# Redesigning an antibody Fv against a Bacteroides fragilis immunity protein

The target, an immunity protein 35 domain-containing protein (possibly just one domain of it): METKHLSAKEAMELAVQKREKELSLDVIMESIRERALNGFDYWMTFGVVTEKEEKFLRDNRYRISRFGNGCVQVYWKPKQA

The starting Fv: VH: EVQLVESGGGLVQPGKSLKLSCEASGFTFSDYLMHWVRQAPGRGLESVAYISSSGSTTKYADAVKGRFTVSRDNAKNLLFLQMNILKSEDTAMYYCARLGEREAYWGQGTMVTVSS VL: DIQMTQSPSSLPASLGDRVTINCQASQDIIKDLNWYQQKPGKAPKLLIYYASNLADGVPSRFSGSGSGRDSSFTISSLESEDIGSYYCQQGFNLYRTFGPGTKLEIK

This is the structural model for those sequences.
């Protein structure tokens, strides 16, 4: 009688997998720096940008878009009318 | 003019260590992420490591993890590759490179030969 | 890591031929792909950046195209100085990786 539930081991494995894809803030900022030095006004990644990192980026006037394919775009060009 | 000049290559026995240097000029070295790329004789290009502009972030090819260490001295415009526990498969020309998205700069390479 | 493959590995061709080299990435890299030429005994030289843009001083017979995982490189009419090896390289992440190379030879 019991619906199948996620075990504690399975939950831990999912959490480890997510943390392994997380980008450090240093990698994020270096990536943005390199794109900017090459004349781009955006950076894209399939890595995980955490909520804390997203807040840091928004606090520093970056805009973030998240797409259904798992891509995150960070950009620094002001919006145009 | 951007210039990258590698040095420190040579013939070494397996298990020994060697330190490569790269002197950069013609650009603000501390602004740029730098790369080491190697090429075994008759083979293709293989990324070895990168180091972020500040030196805070590095990454290595699996074949060299735990044996090689990349570092930089931004005050002296120097990039280094410390190679420990050298193996015959590490025999290659080693290039210092700045691999941008619109421009690329390579040194002339320094040859490392690991042989008994 | 983003793995790169290239085909063909060796390409014999005649002067004046149209030559095409293909490159595939293990994930979507958008258009962050460069092409390099390497002559024997020399460091690589950037030919194409961002999939399709010619680097400064590169002859117009060279071109590139593609996006996503698939890119191609073309020499419209092969000249004798085009002998060498050609490598694709992804620039999508900080750890740049290269294709295994294509050796272009005159037959």
């Amino acid at each position: 009688m019991e619906t199948k539930h996620l075990s504690a081991k399975e939950a831990m494995e999912l959490a480890v997998q997510k943390r392994e894809k997380e980008l450090s803030l240093d990698v994020i900022m270096e990536s943005i720096r390199e794109r900017a030095l090459n004349g781009f006004d955006y950076w894209m990644t399939f890595g995980v940008v955490t909520e804390k990192e997203e807040k840091f980026l928004r606090d520093n006037r970056y805009r973030i878009s998240r797409f259904g394919n798992g891509c995150v775009q960070v950009y620094w060009k002001p919006k145009q009318a | 003019e951007v210039q990258l000049v590698e040095s420190g290559g040579g013939l070494v026995q397996p298990g020994k260590s060697l330190k490569l240097s790269c002197e950069a000029s013609g650009f603000t070295f501390s602004d740029y992420l730098m790369h080491w790329v190697r090429q075994a004789p008759g083979r293709g290009l293989e990324s070895v490591a990168y180091i972020s502009s500040s030196g805070s972030t590095t990454k290595y090819a699996d074949a060299v993890k735990g044996r090689f260490t990349v570092s930089r001295d931004n005050a002296k415009n120097l990039l280094f590759l410390q190679m420990n526990i050298l193996k015959s498969e590490d025999t290659a020309m080693y290039y210092c490179a700045r691999l941008g998205e619109r421009e690329a700069y390579w040194g002339q390479g320094t040859m490392v030969t690991v042989s008994s | 890591d983003i793995q790169m493959t290239q085909s063909p590995s060796s390409l014999p061709a005649s002067l004046g031929d149209r030559v095409t080299i293909n490159c595939q990435a293990s994930q979507d890299i958008i258009k962050d792909l460069n092409w390099y030429q390497q002559k024997p005994g020399k460091a690589p030289k950037l030919l194409i950046y961002y999939a399709s843009n010619l680097a400064d001083g590169v002859p117009s017979r060279f071109s590139g195209s593609g996006s996503g995982r698939d890119s191609s490189f073309t020499i419209s009419s092969l000249e004798s100085e085009d002998i060498g090896s050609y490598y694709c390289q992804q620039g999508f992440n900080l750890y740049r990786t290269f294709g295994p190379g294509t050796k272009l030879e005159i037959k």

The site comprised a helical stretch of the target from Asp26 to Asn38, plus neighboring strand and loop residues including Phe40, Tyr42, Met44 and Phe46. Numbering is sequential within each chain, not by an antibody scheme. All structures and outcomes here were predicted, and none was checked experimentally.

## CDR-L3 and its neighbors

When light-chain p.Phe92Leu and p.Leu94Gly were introduced into the starting design, the initial incumbent, predicted binding was greatly weakened. Phe92 had rested against target Met44, Thr45 and Phe46, and Leu94 against Val27, Glu30 and Ser31. The mutant had no reliable pose. Both changes removed nonpolar surface, so either could have been responsible.

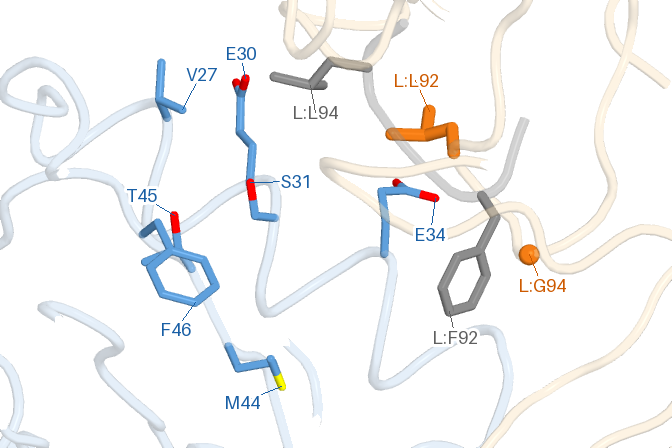
Light-chain p.Phe92Leu and p.Leu94Gly near target Val27, Glu30, Met44 and Phe46, with old side chains gray, new ones orange and target residues blue. Only one of the repeated predictions is pictured each time, with dashes for its possible hydrogen bonds; only those that persist from model to model count as bonds in the text.

Looking at light-chain p.Leu94Met alone, the predicted verdict was strongly unfavorable. No convincing complex emerged. Methionine is also hydrophobic, so the spot by target Val27, Glu30 and Ser31 probably suited leucine's particular branched shape.

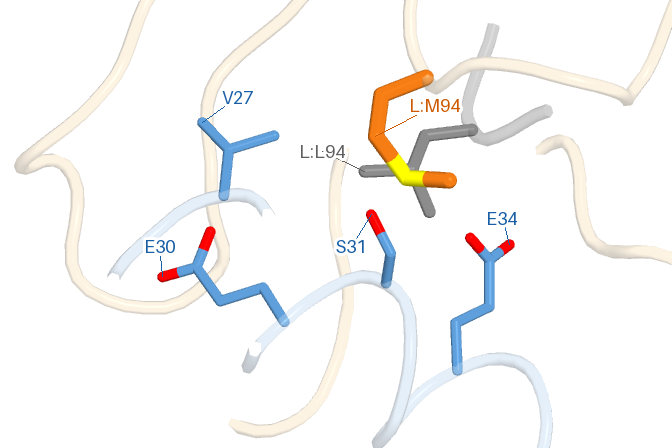
Light-chain p.Leu94Met with target Val27, Glu30, Ser31 and Glu34.

The predicted effect of heavy-chain p.Leu99Trp was much weaker binding. This CDR-H3 leucine had only grazed target Glu34, so lost contact hardly explained the uncertain pose. The bulky indole may have distorted the loop.

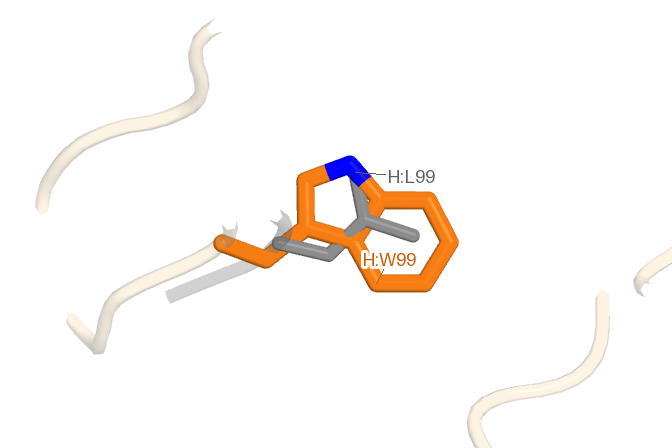
Heavy-chain p.Leu99Trp overlaid on the earlier pose, with no target residue close enough to draw.

With light-chain p.Asp28Lys in CDR-L1, modelled binding fell sharply. Aspartate had lain against target Phe46, and the lysine mutant could not be placed reliably. Length or charge reversal may have mattered, though no salt bridge with the target was at stake.

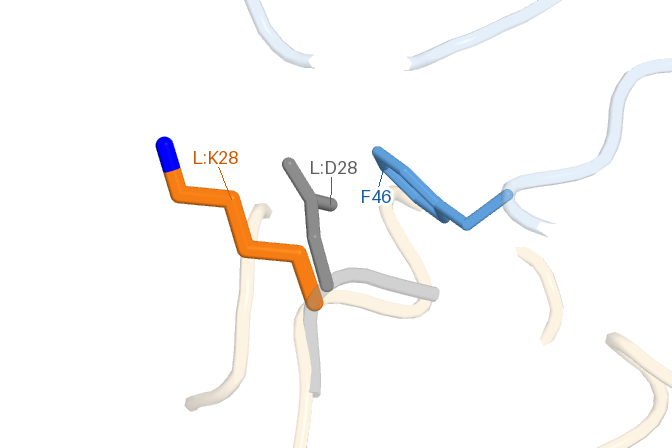
Light-chain p.Asp28Lys overlaid on the earlier pose, beside target Phe46.

For heavy-chain p.Ser52Asn with light-chain p.Arg96Pro, the predicted verdict was very unfavorable. Ser52 in CDR-H2 had touched target Glu30, and Arg96 had formed a salt bridge with Glu34. Proline would remove that charge and constrain CDR-L3, a plausible but unisolated reason why no clear pose remained.

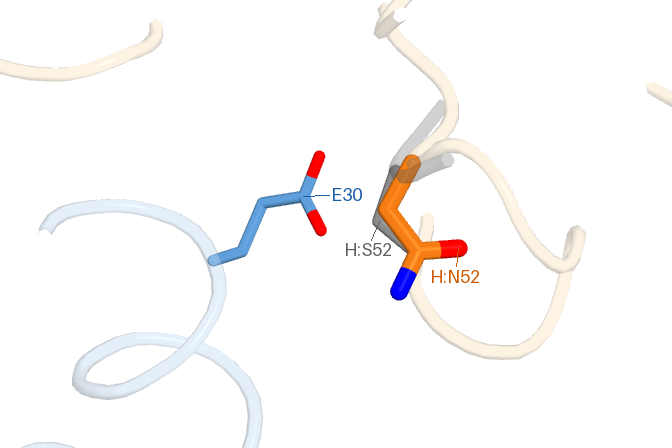
Heavy-chain p.Ser52Asn overlaid on the earlier pose, beside target Glu30.

The computed effect of light-chain p.Gly91Ala was stronger binding, and this mutant became the incumbent. Neither residue touched the target consistently, and heavy-chain Glu101 lost its packing against target Phe40, so contacts did not explain the gain. Alanine allows fewer backbone conformations than glycine and may have steadied CDR-L3.

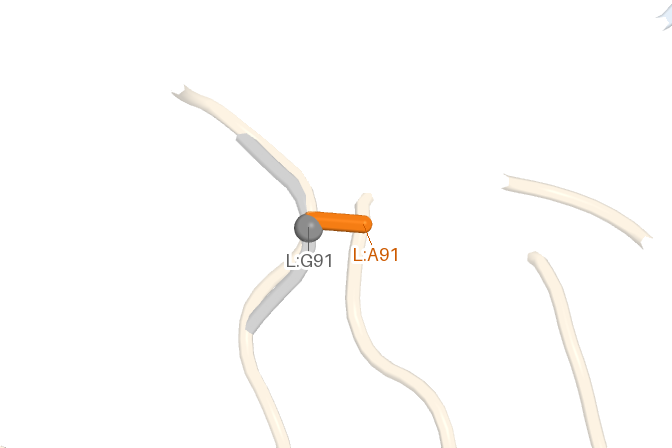
Light-chain p.Gly91Ala, with no target residue close enough to draw.

## The heavy-chain loops along the helix

When heavy-chain p.Arg102Gly was introduced into the incumbent, predicted binding was severely weakened. This CDR-H3 arginine had hydrogen-bonded with target Asn38, through both its own backbone and the target's, and had leaned on Asn38 and Phe40. The mutant lacked a dependable pose, probably because glycine gave up the side-chain contacts and loosened the loop.

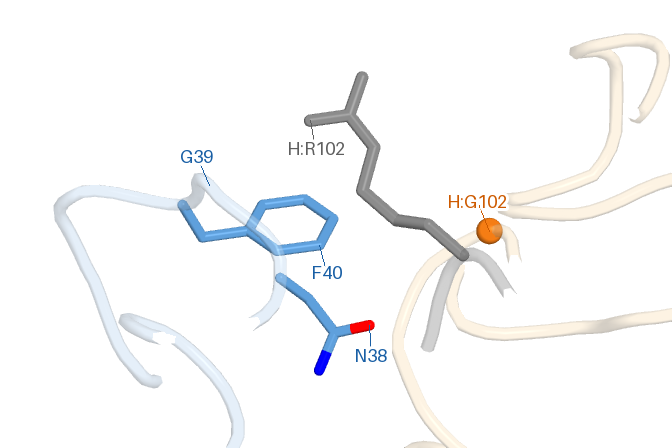
Heavy-chain p.Arg102Gly overlaid on the earlier pose, with target Asn38, Gly39 and Phe40.

Looking at heavy-chain p.Arg102Ser with light-chain p.Asp28Asn, the computed verdict was strongly unfavorable, again without a credible complex. Serine, like glycine, presumably lacked arginine's reach toward target Asn38 and Phe40, but the loss of charge beside Phe46 could also have contributed.

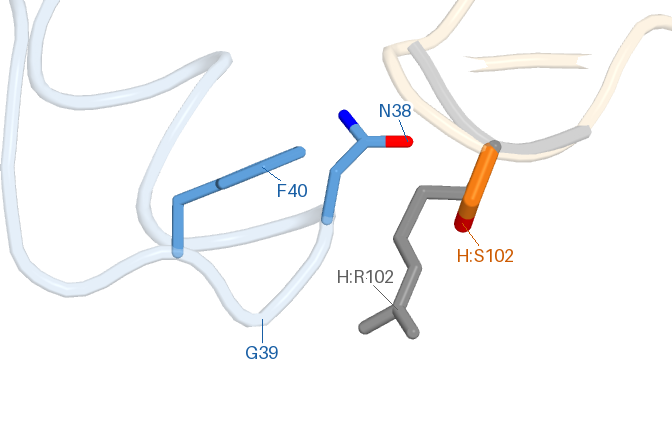
Heavy-chain p.Arg102Ser overlaid on the earlier pose, with target Asn38, Gly39 and Phe40.

The predicted effect of heavy-chain p.Asp31Tyr in CDR-H1 was stronger binding, making this mutant the new incumbent. Aspartate had made a salt bridge and a backbone hydrogen bond with target Arg33, whereas tyrosine lay against Leu37. Exposed salt bridges often contribute little because water competes for both charges, and an uncharged residue apparently suited this edge better.

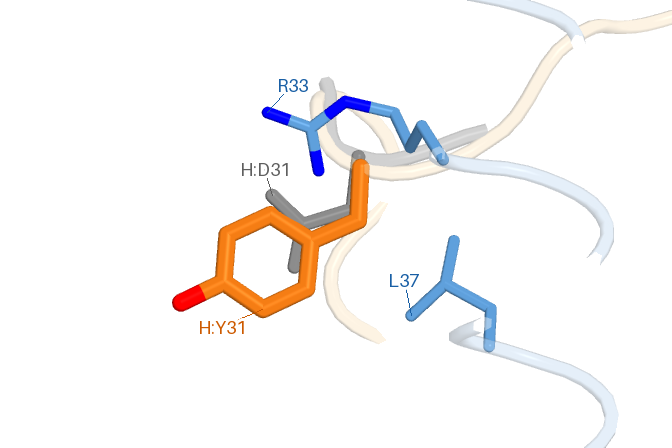
Heavy-chain p.Asp31Tyr with target Arg33 and Leu37.

With heavy-chain p.Leu33Tyr, modelled binding dropped steeply. Leucine had sat against target Glu30, and the mutant found no trustworthy pose. There was probably too little room for a rigid ring so near the helix.

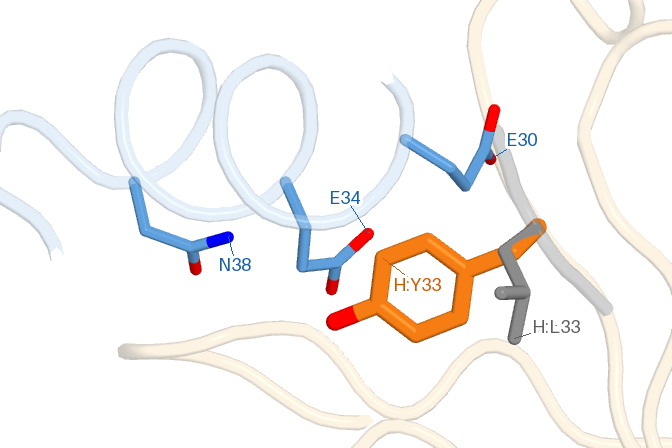
Heavy-chain p.Leu33Tyr overlaid on the earlier pose, with target Glu30, Glu34 and Asn38.

For heavy-chain p.Thr57Ile in CDR-H2, the predicted verdict was neutral, so the incumbent stayed. Threonine had brushed target Asp26 and Val27, and isoleucine packed against both. Any benefit from covering the valine may have been offset by covering the charged aspartate.

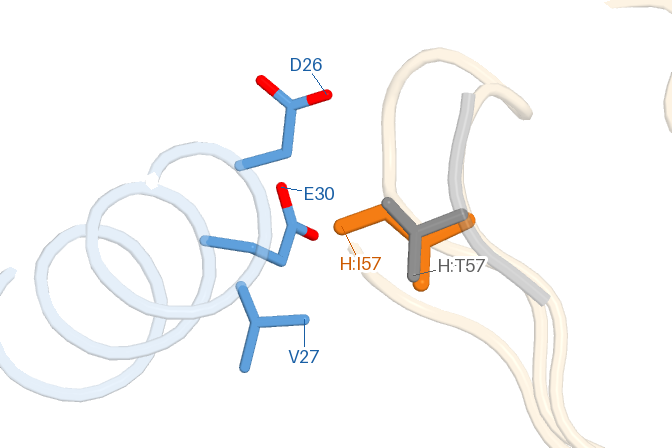
Heavy-chain p.Thr57Ile with target Asp26, Val27 and Glu30.

The expected effect of heavy-chain p.Gly100Glu with light-chain p.Leu94Phe was far weaker binding. Gly100 had skimmed target Glu34 and Asn38, while Leu94 had contacted Glu30 and Ser31. The mutant's pose was unresolved. Glutamate could have repelled Glu34, or phenylalanine could have fitted poorly against the helix.

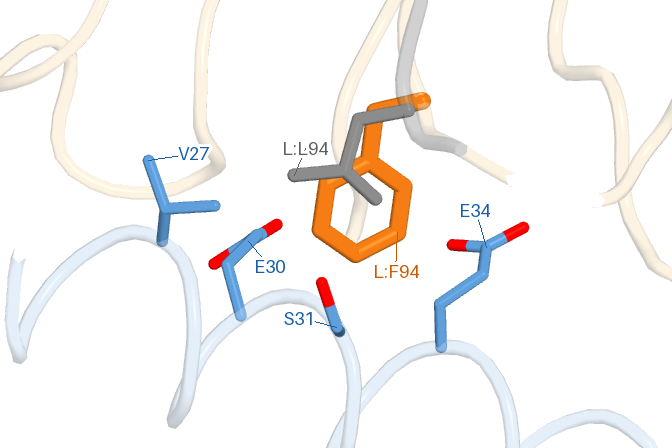
Light-chain p.Leu94Phe overlaid on the earlier pose, with target Val27, Glu30, Ser31 and Glu34.

When heavy-chain p.Tyr32Thr was introduced, predicted binding was essentially unchanged, and the change was not kept. Tyrosine's packing against target Leu37 gave way to glancing contacts with Glu30 and Leu37, while heavy-chain Arg98 gained a salt bridge to Glu34. The ring appeared dispensable.

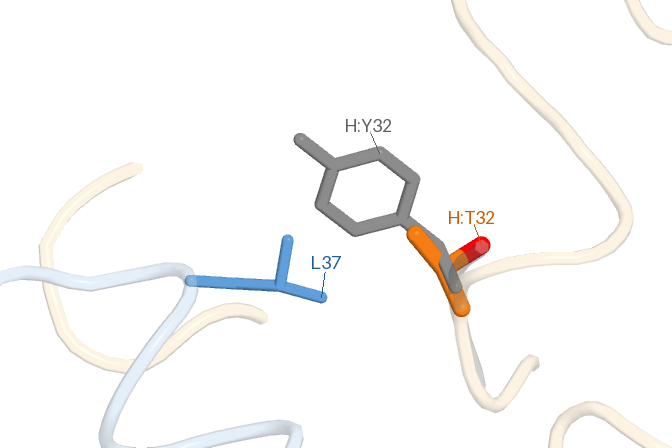
Heavy-chain p.Tyr32Thr beside target Leu37.

Looking at heavy-chain p.Tyr31Ile, the computed verdict was neutral, and Tyr31 stayed. Isoleucine only brushed target Arg33 and Leu37 yet matched tyrosine. The earlier gain may therefore have owed more to removing aspartate than to packing a ring against Leu37.

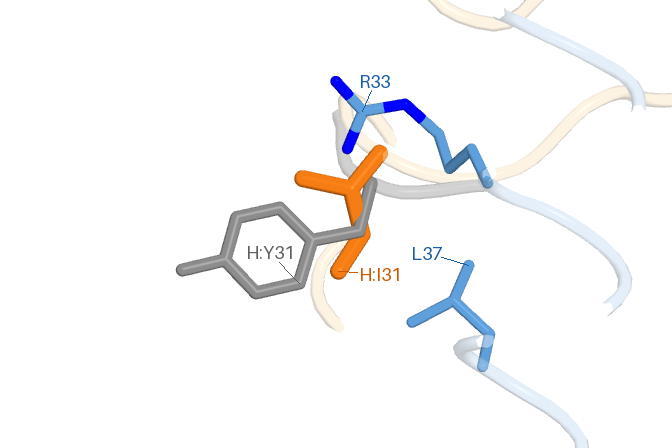
Heavy-chain p.Tyr31Ile with target Arg33 and Leu37.

## Around target Arg35 and the aromatic patch

The predicted effect of heavy-chain p.Glu101Ile with light-chain p.Ile30Phe was much stronger binding, and both entered the incumbent. Glu101 had made a salt bridge with target Arg35 and a backbone hydrogen bond with Asn38, but sat near the like-charged Glu34. Isoleucine gave up those bonds, still packed against all three residues and also reached Phe40. Light-chain Phe30 covered target Met44 and Phe46, as Ile30 had.

Elsewhere, light-chain Ala91 gained a backbone hydrogen bond to target Arg35, and heavy-chain Thr57 settled against Val27. Heavy-chain Tyr32 left Leu37, Arg102 lost one hydrogen bond to Asn38, and light-chain Tyr50 lost its bond to Tyr42. Relieved repulsion and better nonpolar packing were both plausible causes of the improvement, but neither change was tested alone.

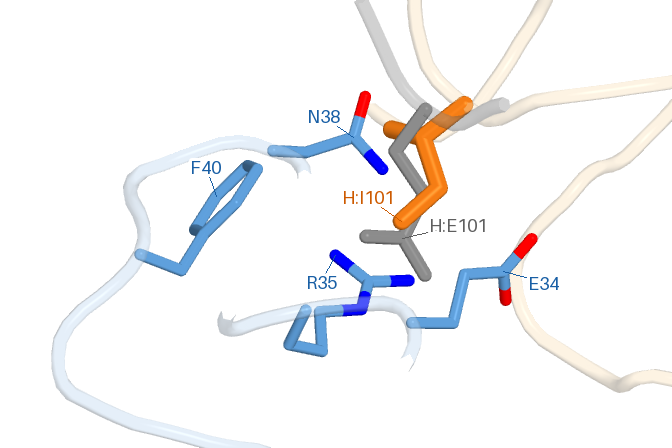
Heavy-chain p.Glu101Ile with target Glu34, Arg35, Asn38 and Phe40.

With heavy-chain p.Tyr32Phe, predicted binding stayed about level, and the incumbent was retained. Tyr32 by then had no steady target contact, and phenylalanine merely grazed Arg33, so the hydroxyl seemed unimportant. Light-chain Phe30 picked up target Cys71 without evident benefit.

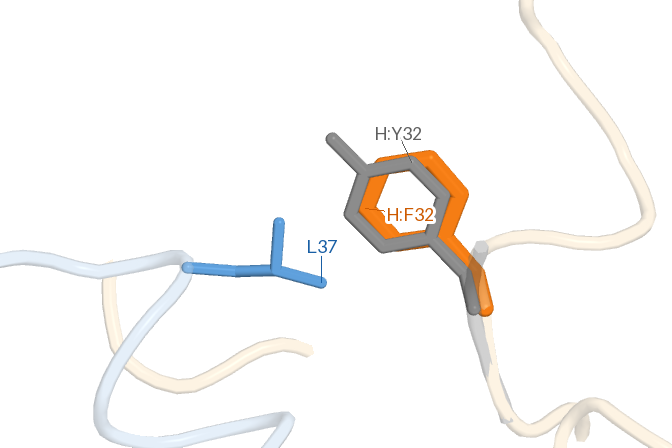
Heavy-chain p.Tyr32Phe beside target Leu37.

For light-chain p.Phe92Gly with p.Leu94Ala, the predicted verdict was heavily unfavorable, with no well-defined complex. These small residues presumably could not replace Phe92 against target Met44, Thr45 and Phe46, or Leu94 against Val27, Glu30 and Ser31. Their separate effects were unknown.

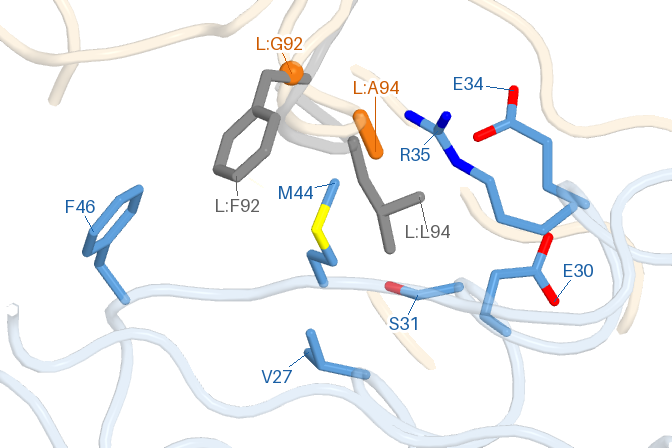
Light-chain p.Phe92Gly and p.Leu94Ala overlaid on the earlier pose, with target Val27, Glu30, Ser31, Met44 and Phe46.

## The whole interface

The best design carried heavy-chain p.Asp31Tyr and p.Glu101Ile plus light-chain p.Ile30Phe and p.Gly91Ala. It had a confidently modelled interface and was predicted to bind far better than the starting Fv.

Its sequence: VH: EVQLVESGGGLVQPGKSLKLSCEASGFTFSYYLMHWVRQAPGRGLESVAYISSSGSTTKYADAVKGRFTVSRDNAKNLLFLQMNILKSEDTAMYYCARLGIREAYWGQGTMVTVSS VL: DIQMTQSPSSLPASLGDRVTINCQASQDIFKDLNWYQQKPGKAPKLLIYYASNLADGVPSRFSGSGSGRDSSFTISSLESEDIGSYYCQQAFNLYRTFGPGTKLEIK

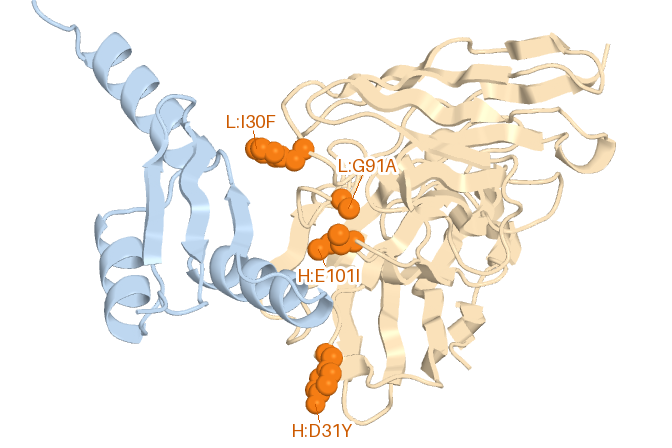
The final complex, with the target pale blue, the binder pale orange and side chains that differ from the start as orange spheres.

The predictions favored close nonpolar packing: light-chain Phe30 and Phe92 over target Met44 and Phe46, heavy-chain Ile101 between Glu34 and Phe40, and leucines at light-chain 94 and heavy-chain 33 along the helix. They also favored alanine at light-chain 91, an uncharged heavy-chain 31, Asp28 in the light chain and the long heavy-chain Arg102 at target Asn38. The best model retained salt bridges from light-chain Asp32 to Arg35 and Arg96 to Glu34, plus hydrogen bonds from heavy-chain Ser53 to Glu30, though none was probed alone.

Heavy-chain positions 32 and 57 tolerated the changes tried. The predictions argued against large aromatics at heavy-chain 33 or 99, shortening Arg102 and replacing light-chain Leu94. More tentatively, since the evidence came from paired changes, they disfavored shrinking light-chain Phe92 or placing an acidic residue beside target Glu34.